# Antibody contacts on the helix and sheet of ORF116

This site on ORF116, an uncharacterized protein from Acidianus filamentous virus 1, mixes exposed hydrophobic side chains with charged and polar groups across a helix and neighboring strands. An antibody has to cover the nonpolar patches while leaving the polar groups with water or hydrogen-bond partners. All structures and binding effects described here are computed, and none has been measured.

Target sequence: MGSYLLNGFSPAMLASGHSVVFFNQIPDVMLCGALTSDELVNAIGHKSTINLINRICQTNLKENRIQVMLQDGDEAFIVVVTERLEEGKVLSDEEITKMFEDGKIKIYYARVHSVV

Starting Fv: VH: QVQLVQSGAEVKKPGASVKVSCKASGYTFKNDFINWVRQAPGQGLEWMGWIRPAIDKTDYAQKVQGRVTMTADTSTSTAYMDLRSLRSDDTAVYYCARVPSLGIPNAMTVWGQGTTVTVSS VL: DIVMTQTPLSLSVTPGQPASISCKSSQSLLELDGSFLFYWYLQKPGQPPQLLIYEVFFRFSGVPDRFSGSGSGTDFTLKISRVEAEDVGIYYCMQLLDTTYTFGQGTKVEIK

Predicted structure:
Amino acid sequence: MGSYLLNGFSPAMLASGHSVVFFNQIPDVMLCGALTSDELVNAIGHKSTINLINRICQTNLKENRIQVMLQDGDEAFIVVVTERLEEGKVLSDEEITKMFEDGKIKIYYARVHSVV
Amino acid sequence: QVQLVQSGAEVKKPGASVKVSCKASGYTFKNDFINWVRQAPGQGLEWMGWIRPAIDKTDYAQKVQGRVTMTADTSTSTAYMDLRSLRSDDTAVYYCARVPSLGIPNAMTVWGQGTTVTVSS
Amino acid sequence: DIVMTQTPLSLSVTPGQPASISCKSSQSLLELDGSFLFYWYLQKPGQPPQLLIYEVFFRFSGVPDRFSGSGSGTDFTLKISRVEAEDVGIYYCMQLLDTTYTFGQGTKVEIK
Repeated sequence: MGSYLLNGFSPAMLASGHSVVFFNQIPDVMLCGALTSDELVNAIGHKSTINLINRICQTNLKENRIQVMLQDGDEAFIVVVTERLEEGKVLSDEEITKMFEDGKIKIYYARVHSVV
Repeated sequence: QVQLVQSGAEVKKPGASVKVSCKASGYTFKNDFINWVRQAPGQGLEWMGWIRPAIDKTDYAQKVQGRVTMTADTSTSTAYMDLRSLRSDDTAVYYCARVPSLGIPNAMTVWGQGTTVTVSS
Repeated sequence: DIVMTQTPLSLSVTPGQPASISCKSSQSLLELDGSFLFYWYLQKPGQPPQLLIYEVFFRFSGVPDRFSGSGSGTDFTLKISRVEAEDVGIYYCMQLLDTTYTFGQGTKVEIK
């Protein structure tokens, strides 16, 4: 089972042509918990998204542009940002809270399941 | 393998405080959440709050807000729940439960054995 | 605040017969961006609770396949296809919303 950090999801990421993926929106604290694990593979290549996550969770991730193929039983934490952020911009805690309230940052948990 | 072991039963008077411990083993304690859930005699489960030990972040149920403090000692892999200004309706079994950060997040996958707290005059 | 209402509150079942437990949320989980952060727990007599079903549908490790979960929106169901003596206890639904957990009031399952 692989565990991934993503900034988006595409059906092209699925290794099987026949998959079910369940998505659950989750709060930031659960993402931040997952980021403490050595088993979580960062696959976010967007520096602005990485900087935002580092701000939210007080981490020191680096961008890592890799292709991910999700196998049966794999999981992903997916950070979706719908507002363009300038590279290097540092948001205040209040600005981040406002972005969550406005739906401009959403965090999902996804799992790939076999269809029975 | 993953185990949560709680401190022993407590008998307290109204107005006192109680501190329940929850010692974790079999996983990296700081990476996961510890939730506290209580159950009054003959009643259902009531969530009290959680702590994320890695950053000492907490969230408390509104009913106990202001009376509860949850802490963790990562060096001993132990979580604590301190409930103050005890009332008779705080009589319950208090459980700690692990919520993993990966695999099955958001689920209380492992529970402690429970700690009975009796508040009586 | 969300209220989770379980029905029935008590259920007596002849061994080998099916059982069904309903849990209704006061607020639709689909209206919250389709989140399915919904769980079932069993508390056997004298024991702490244990996880049965996660994310509405999926059996936790070691849970027999006679247990199944379903539902969406405000209505969720736990089914036991053939009740056995070891299934006796109190079943709780639970959901996560806005960083907080809410339990249903519980359903006691007994053997006739």

Numbering is sequential along each chain, and antibody residues are marked VH or VL. Initially, VH F33 and W50 rest against target V29 on the helix, VH L102 lies among target S3, A34, S37, E75 and F77, and VL F57 and F58 cover target F22. Each variant is made from the current lead, which begins as this Fv, and is compared with it.

## The VL face along the target strands

VL D33N leaves predicted affinity about the same and is not kept. The aspartate in CDR-L1 lies against target Q25, whereas the neutral asparagine only grazes Q25 and I26. The negative charge appears dispensable.

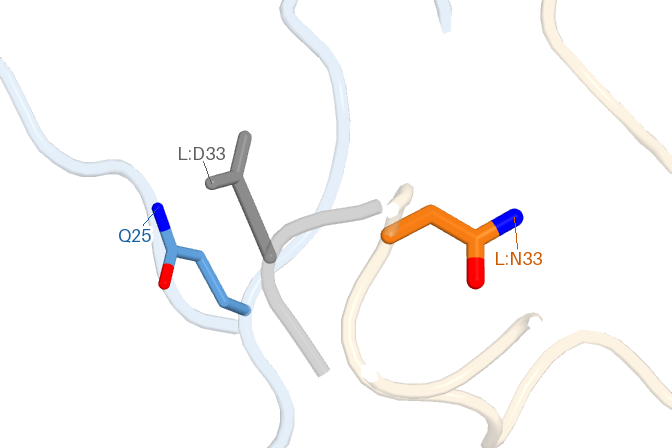
VL D33N beside target Q25, with the old side chain in gray, the new one in orange and the target in blue. In every panel, a dashed line is a polar contact in that particular model; some don't hold up in repeat predictions, and the text doesn't count them.

The double mutation VL D33Y/F57Y is predicted to be tolerated, without displacing the current lead. VL Y33 extends the contact from target Q25 to I26 and P27, and its backbone hydrogen-bonds to target N24. In CDR-L2, VL Y57 covers target F22 as phenylalanine does, so there seems to be room for a hydroxyl.

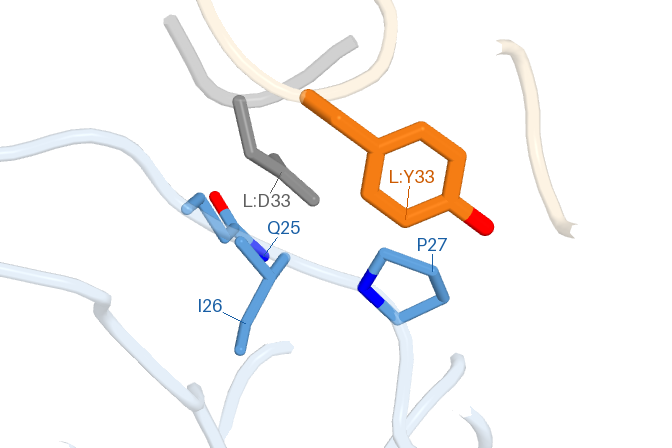
VL D33Y with target Q25, I26 and P27.

VL L37S/Y54E underperforms in silico. Serine gives up the leucine's packing against target N24, while the framework glutamate forms a salt bridge with target R111, which the tyrosine scarcely reaches. The pose shifts, and VH F33 and W50 leave target V29. Either mutation could be responsible, and both are dropped.

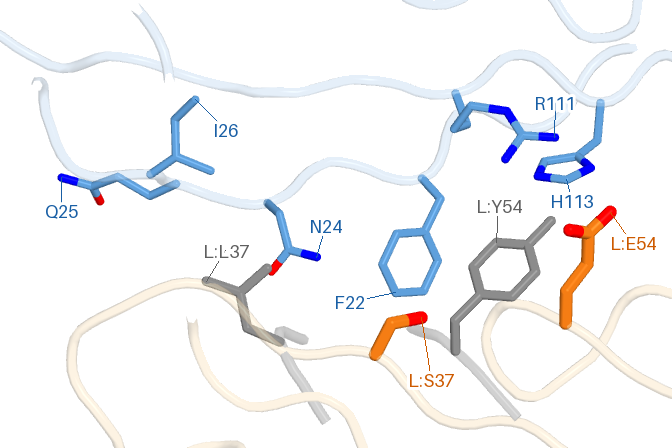
VL L37S/Y54E with target residues including F22, N24 and R111.

## CDR-H3 and the neighboring VL loops

With VH N106G and VL F36R, predicted affinity is higher, and this variant becomes the current lead. Glycine removes most of the asparagine's contact with target M30, and the arginine, like the phenylalanine, only brushes target N24. VL S35 gains contact with target Q25. Taking a polar amide away from methionine may help, but neither mutation is isolated.

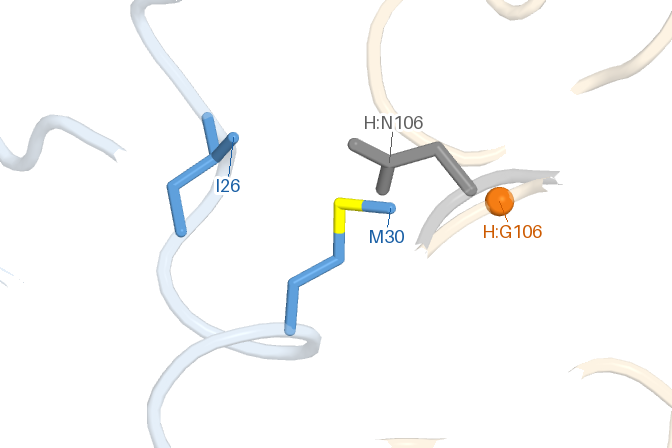
VH N106G near target I26 and M30.

Combining VH N31T/P105V with VL F58L makes little difference to predicted binding, and the current lead stands. Threonine sits closer against target T36, and valine keeps the proline's contacts with target F77 and Y109 while adding M30. Leucine retains target H113 but loses F22. These gains and losses may offset each other.

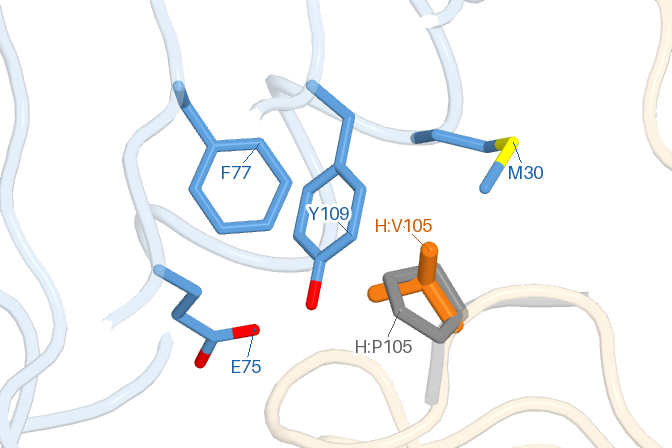
VH P105V among target M30, E75, F77 and Y109.

VH K57Y with VL Y54D/E55P performs about as well as the current lead in silico and is set aside. Tyrosine takes over the lysine's contact with target V29. Aspartate forms a salt bridge with target R111, but proline loses the glutamate's contact with target F22. The VH G103 backbone also loses its hydrogen bonds to target Y109 and R111, so the variant trades interactions.

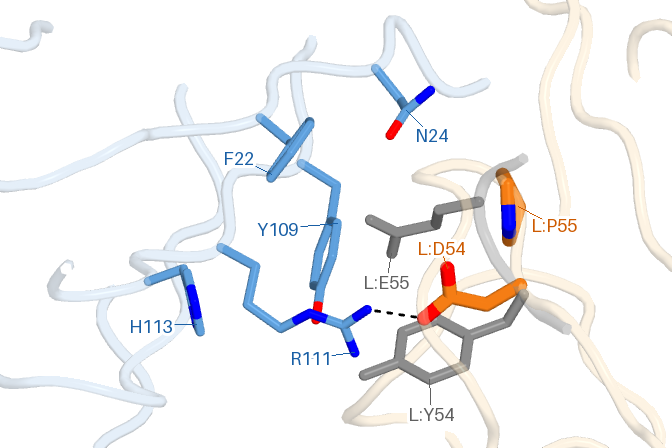
VL Y54D/E55P with target F22, N24, Y109, R111 and H113.

Predicted affinity is essentially unchanged by VL S35N, which is not carried forward. Asparagine keeps the serine's contacts with target Q25 and I26 and adds a hydrogen bond to the I26 backbone. That bond may only repay the cost of removing water from the amide.

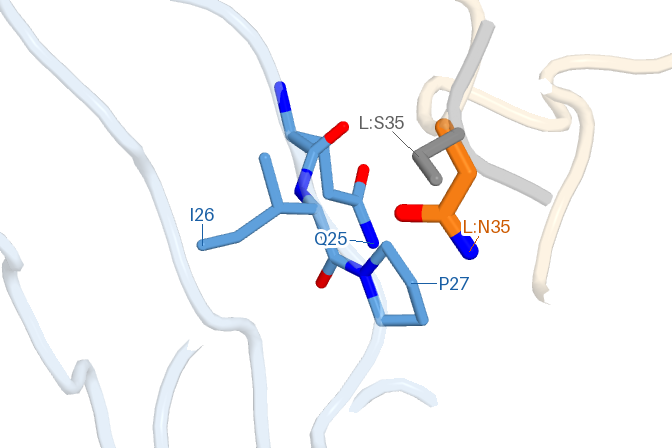
VL S35N beside target Q25, I26 and P27.

VL L32S/R36F is predicted to strengthen binding, and both mutations enter the current lead. The restored VL F36 hydrogen-bonds through its backbone to target N24, which the arginine only skims. Neither leucine nor serine at VL 32 makes a lasting target contact. A change in CDR-L1 conformation is plausible, although the contacts cannot apportion the credit.

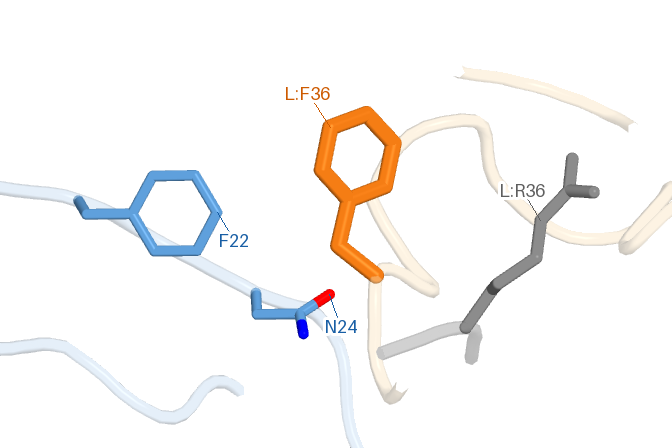
VL R36F with target F22 and N24.

## Hydrophobic contacts at target F22, V29 and F77

Predicted binding is far weaker when VH W50V accompanies VL F58V, and the pair is rejected. Valine at VH 50 no longer reaches target V29, and valine at VL 58 keeps target H113 but loses F22. The earlier variant containing VL F58L tolerates that same loss, which casts suspicion on removing the tryptophan. Leucine and valine differ in shape, however, so both mutations may contribute.

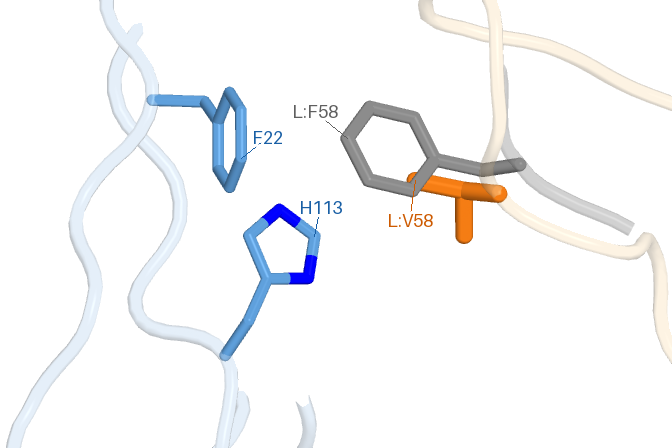
VL F58V beside target F22 and H113.

VL T99G outperforms the current lead in silico and replaces it. The threonine in CDR-L3 rests against target V29, whereas glycine only grazes P27 and V29. The benefit belongs to this single mutation, yet no new interaction explains it. Relief of crowding or greater backbone freedom is a possible cause.

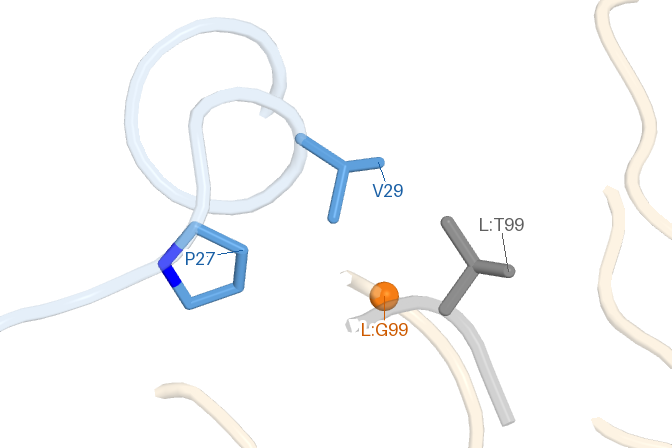
VL T99G near target P27 and V29.

VH R52E/L102H together with VL Y54I is predicted to be severely damaging and is discarded. Histidine exchanges the leucine's packing against target S3 and A34 for hydrogen bonds to target S37, E39 and E75. Glutamate loses the arginine's hydrogen bond to the target C32 backbone, and isoleucine makes no stable target contact. Burying a polar ring near target F77 could be costly, as could the charge reversal, but the three effects are not separated.

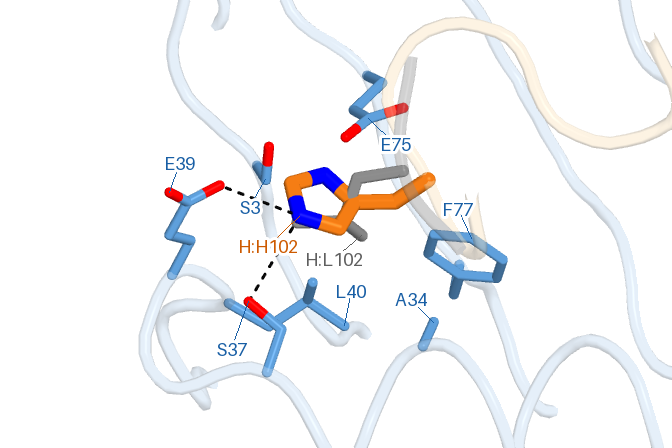
VH L102H among target S3, A34, S37, E39, L40, E75 and F77.

For VH L102T with VL L96M, predicted affinity holds level, and neither is adopted. Threonine keeps target A34 and F77 but loses S3 and S37, while methionine adds target P27 to the existing M30 contact. A smaller residue therefore seems acceptable at VH 102, at least in this pairing.

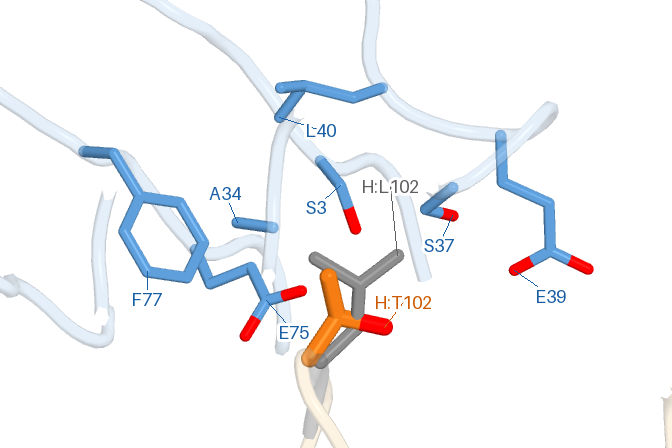
VH L102T with target residues including S3, A34, S37 and F77.

## CDR-H2 and CDR-L1 on the flanks

VH I55K is predicted to be slightly advantageous and joins the current lead. Isoleucine has no persistent target contact, whereas lysine donates a hydrogen bond to the backbone of target Q58. Its longer reach and polar tip probably account for the small gain.

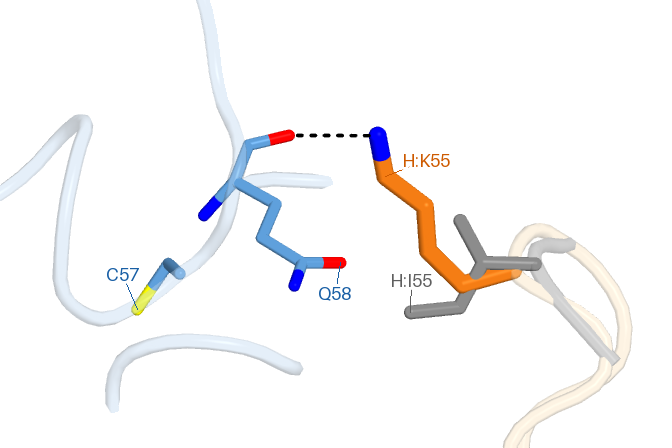
VH I55K beside target C57 and Q58.

In this background, VL D33N again has no clear effect on predicted binding, so the aspartate stays. Both residues barely reach target Q25, and asparagine also brushes target E101. Such marginal contact fits the apparent indifference to charge.

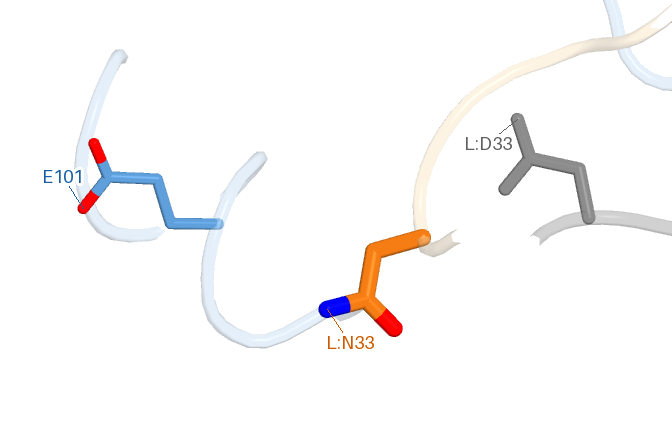
VL D33N near target E101.

Predicted affinity is lower for VH R52V with VL Y54Q/F57W, and the current lead is retained. Valine loses the arginine's packing against target C32. Glutamine, like tyrosine, hardly meets target R111, and tryptophan remains on target F22. The bulkier ring or the altered framework might disturb the fit, but these contacts identify no single cause.

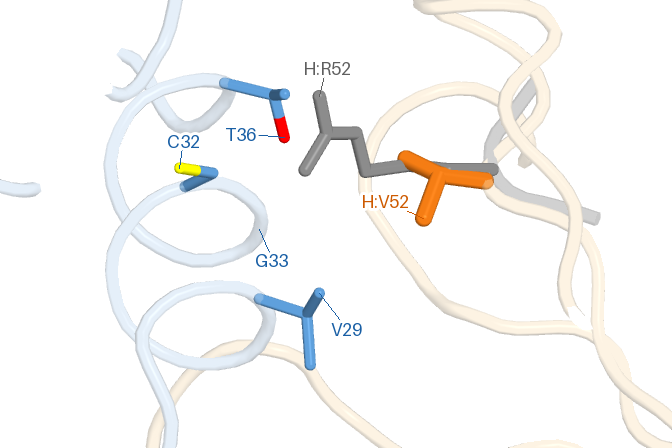
VH R52V with target V29, C32, G33 and T36.

On its own, VH R52V is predicted to be tolerated, with no gain to carry forward. Valine again gives up target C32 and only grazes T36. The arginine thus appears unnecessary, and the preceding loss more likely involves VL Y54Q, VL F57W or their combination with the valine.

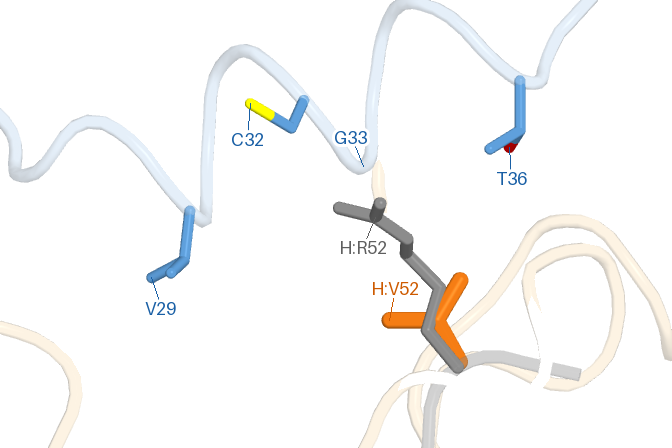
The single mutation VH R52V beside target V29, C32, G33 and T36.

VH R52L with VL S35G/F36R gives stronger predicted binding and becomes the current lead. Leucine lies against target G33 and T36 instead of C32, plausibly a good nonpolar fit where the target's glycine leaves the helix surface open. VL G35, like the serine, makes only glancing contact. VL R36 forms a backbone-to-backbone hydrogen bond with target Q25, replacing the phenylalanine's contacts with target F22 and N24. The adjacent glycine may permit that arrangement, though no mutation can be credited alone.

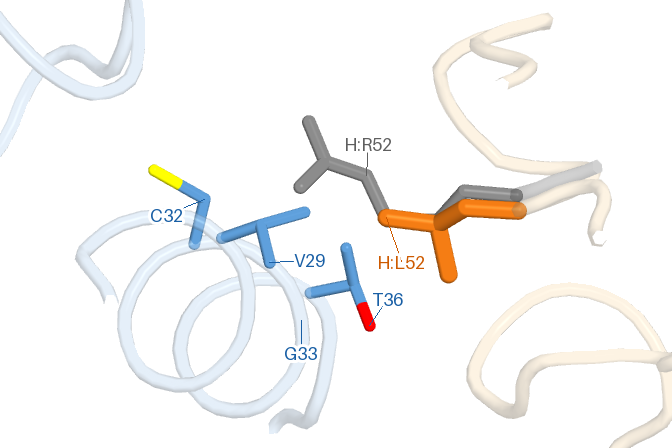
VH R52L with target V29, C32, G33 and T36.

## The whole interface

This variant is the best overall, with predicted binding far stronger than that of the starting Fv. It carries VH R52L/I55K/N106G and VL L32S/S35G/F36R/T99G.

Final Fv: VH: QVQLVQSGAEVKKPGASVKVSCKASGYTFKNDFINWVRQAPGQGLEWMGWILPAKDKTDYAQKVQGRVTMTADTSTSTAYMDLRSLRSDDTAVYYCARVPSLGIPGAMTVWGQGTTVTVSS VL: DIVMTQTPLSLSVTPGQPASISCKSSQSLLESDGGRLFYWYLQKPGQPPQLLIYEVFFRFSGVPDRFSGSGSGTDFTLKISRVEAEDVGIYYCMQLLDGTYTFGQGTKVEIK

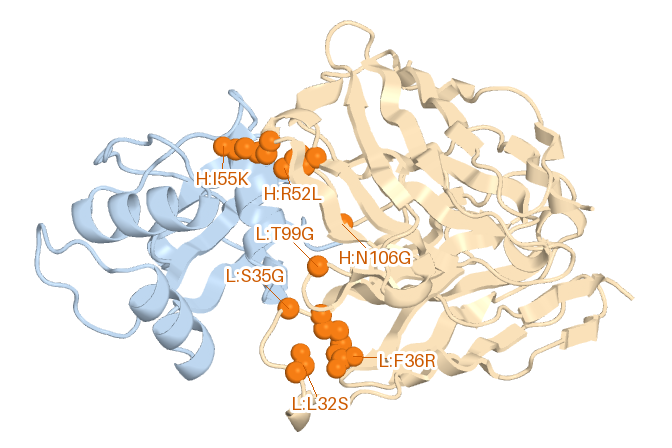
The final complex, with the target in pale blue, the antibody in pale orange and side chains that differ from the start as orange spheres.

On the helix, the predictions favor nonpolar cover: VH W50 on target V29, VH F33 and L52 on target G33, and VH P105 with VL L37 and L96 around target M30. VH L102 spans target A34 and F77, while the aromatic VL F57 and F58 cover target F22 on the sheet.

Many of the modelled polar contacts use backbone atoms. The VH G103 backbone bonds to target E75, Y109 and R111, and VH S101, VH K55 and VL R36 bond to the target backbone at G33, Q58 and Q25, respectively. The side-chain preference at VL 36 is unresolved, since swaps in both directions accompany predicted gains. Glycine is favored at VL 99 and lysine slightly at VH 55, whereas the glycines at VH 106 and VL 35 have support only in combinations.

The predictions disfavor variants that shrink VH W50 and VL F58 together, replace VL L37 with serine, or combine glutamate at VH 52 with histidine at VH 102, although each warning rests on several simultaneous mutations. No variant replacing VL Y54 improves predicted binding, even with a salt bridge to target R111. Overall, they favor preserving the hydrophobic cover and leaving room beside the helix, with extra polar bonds offering no dependable gain.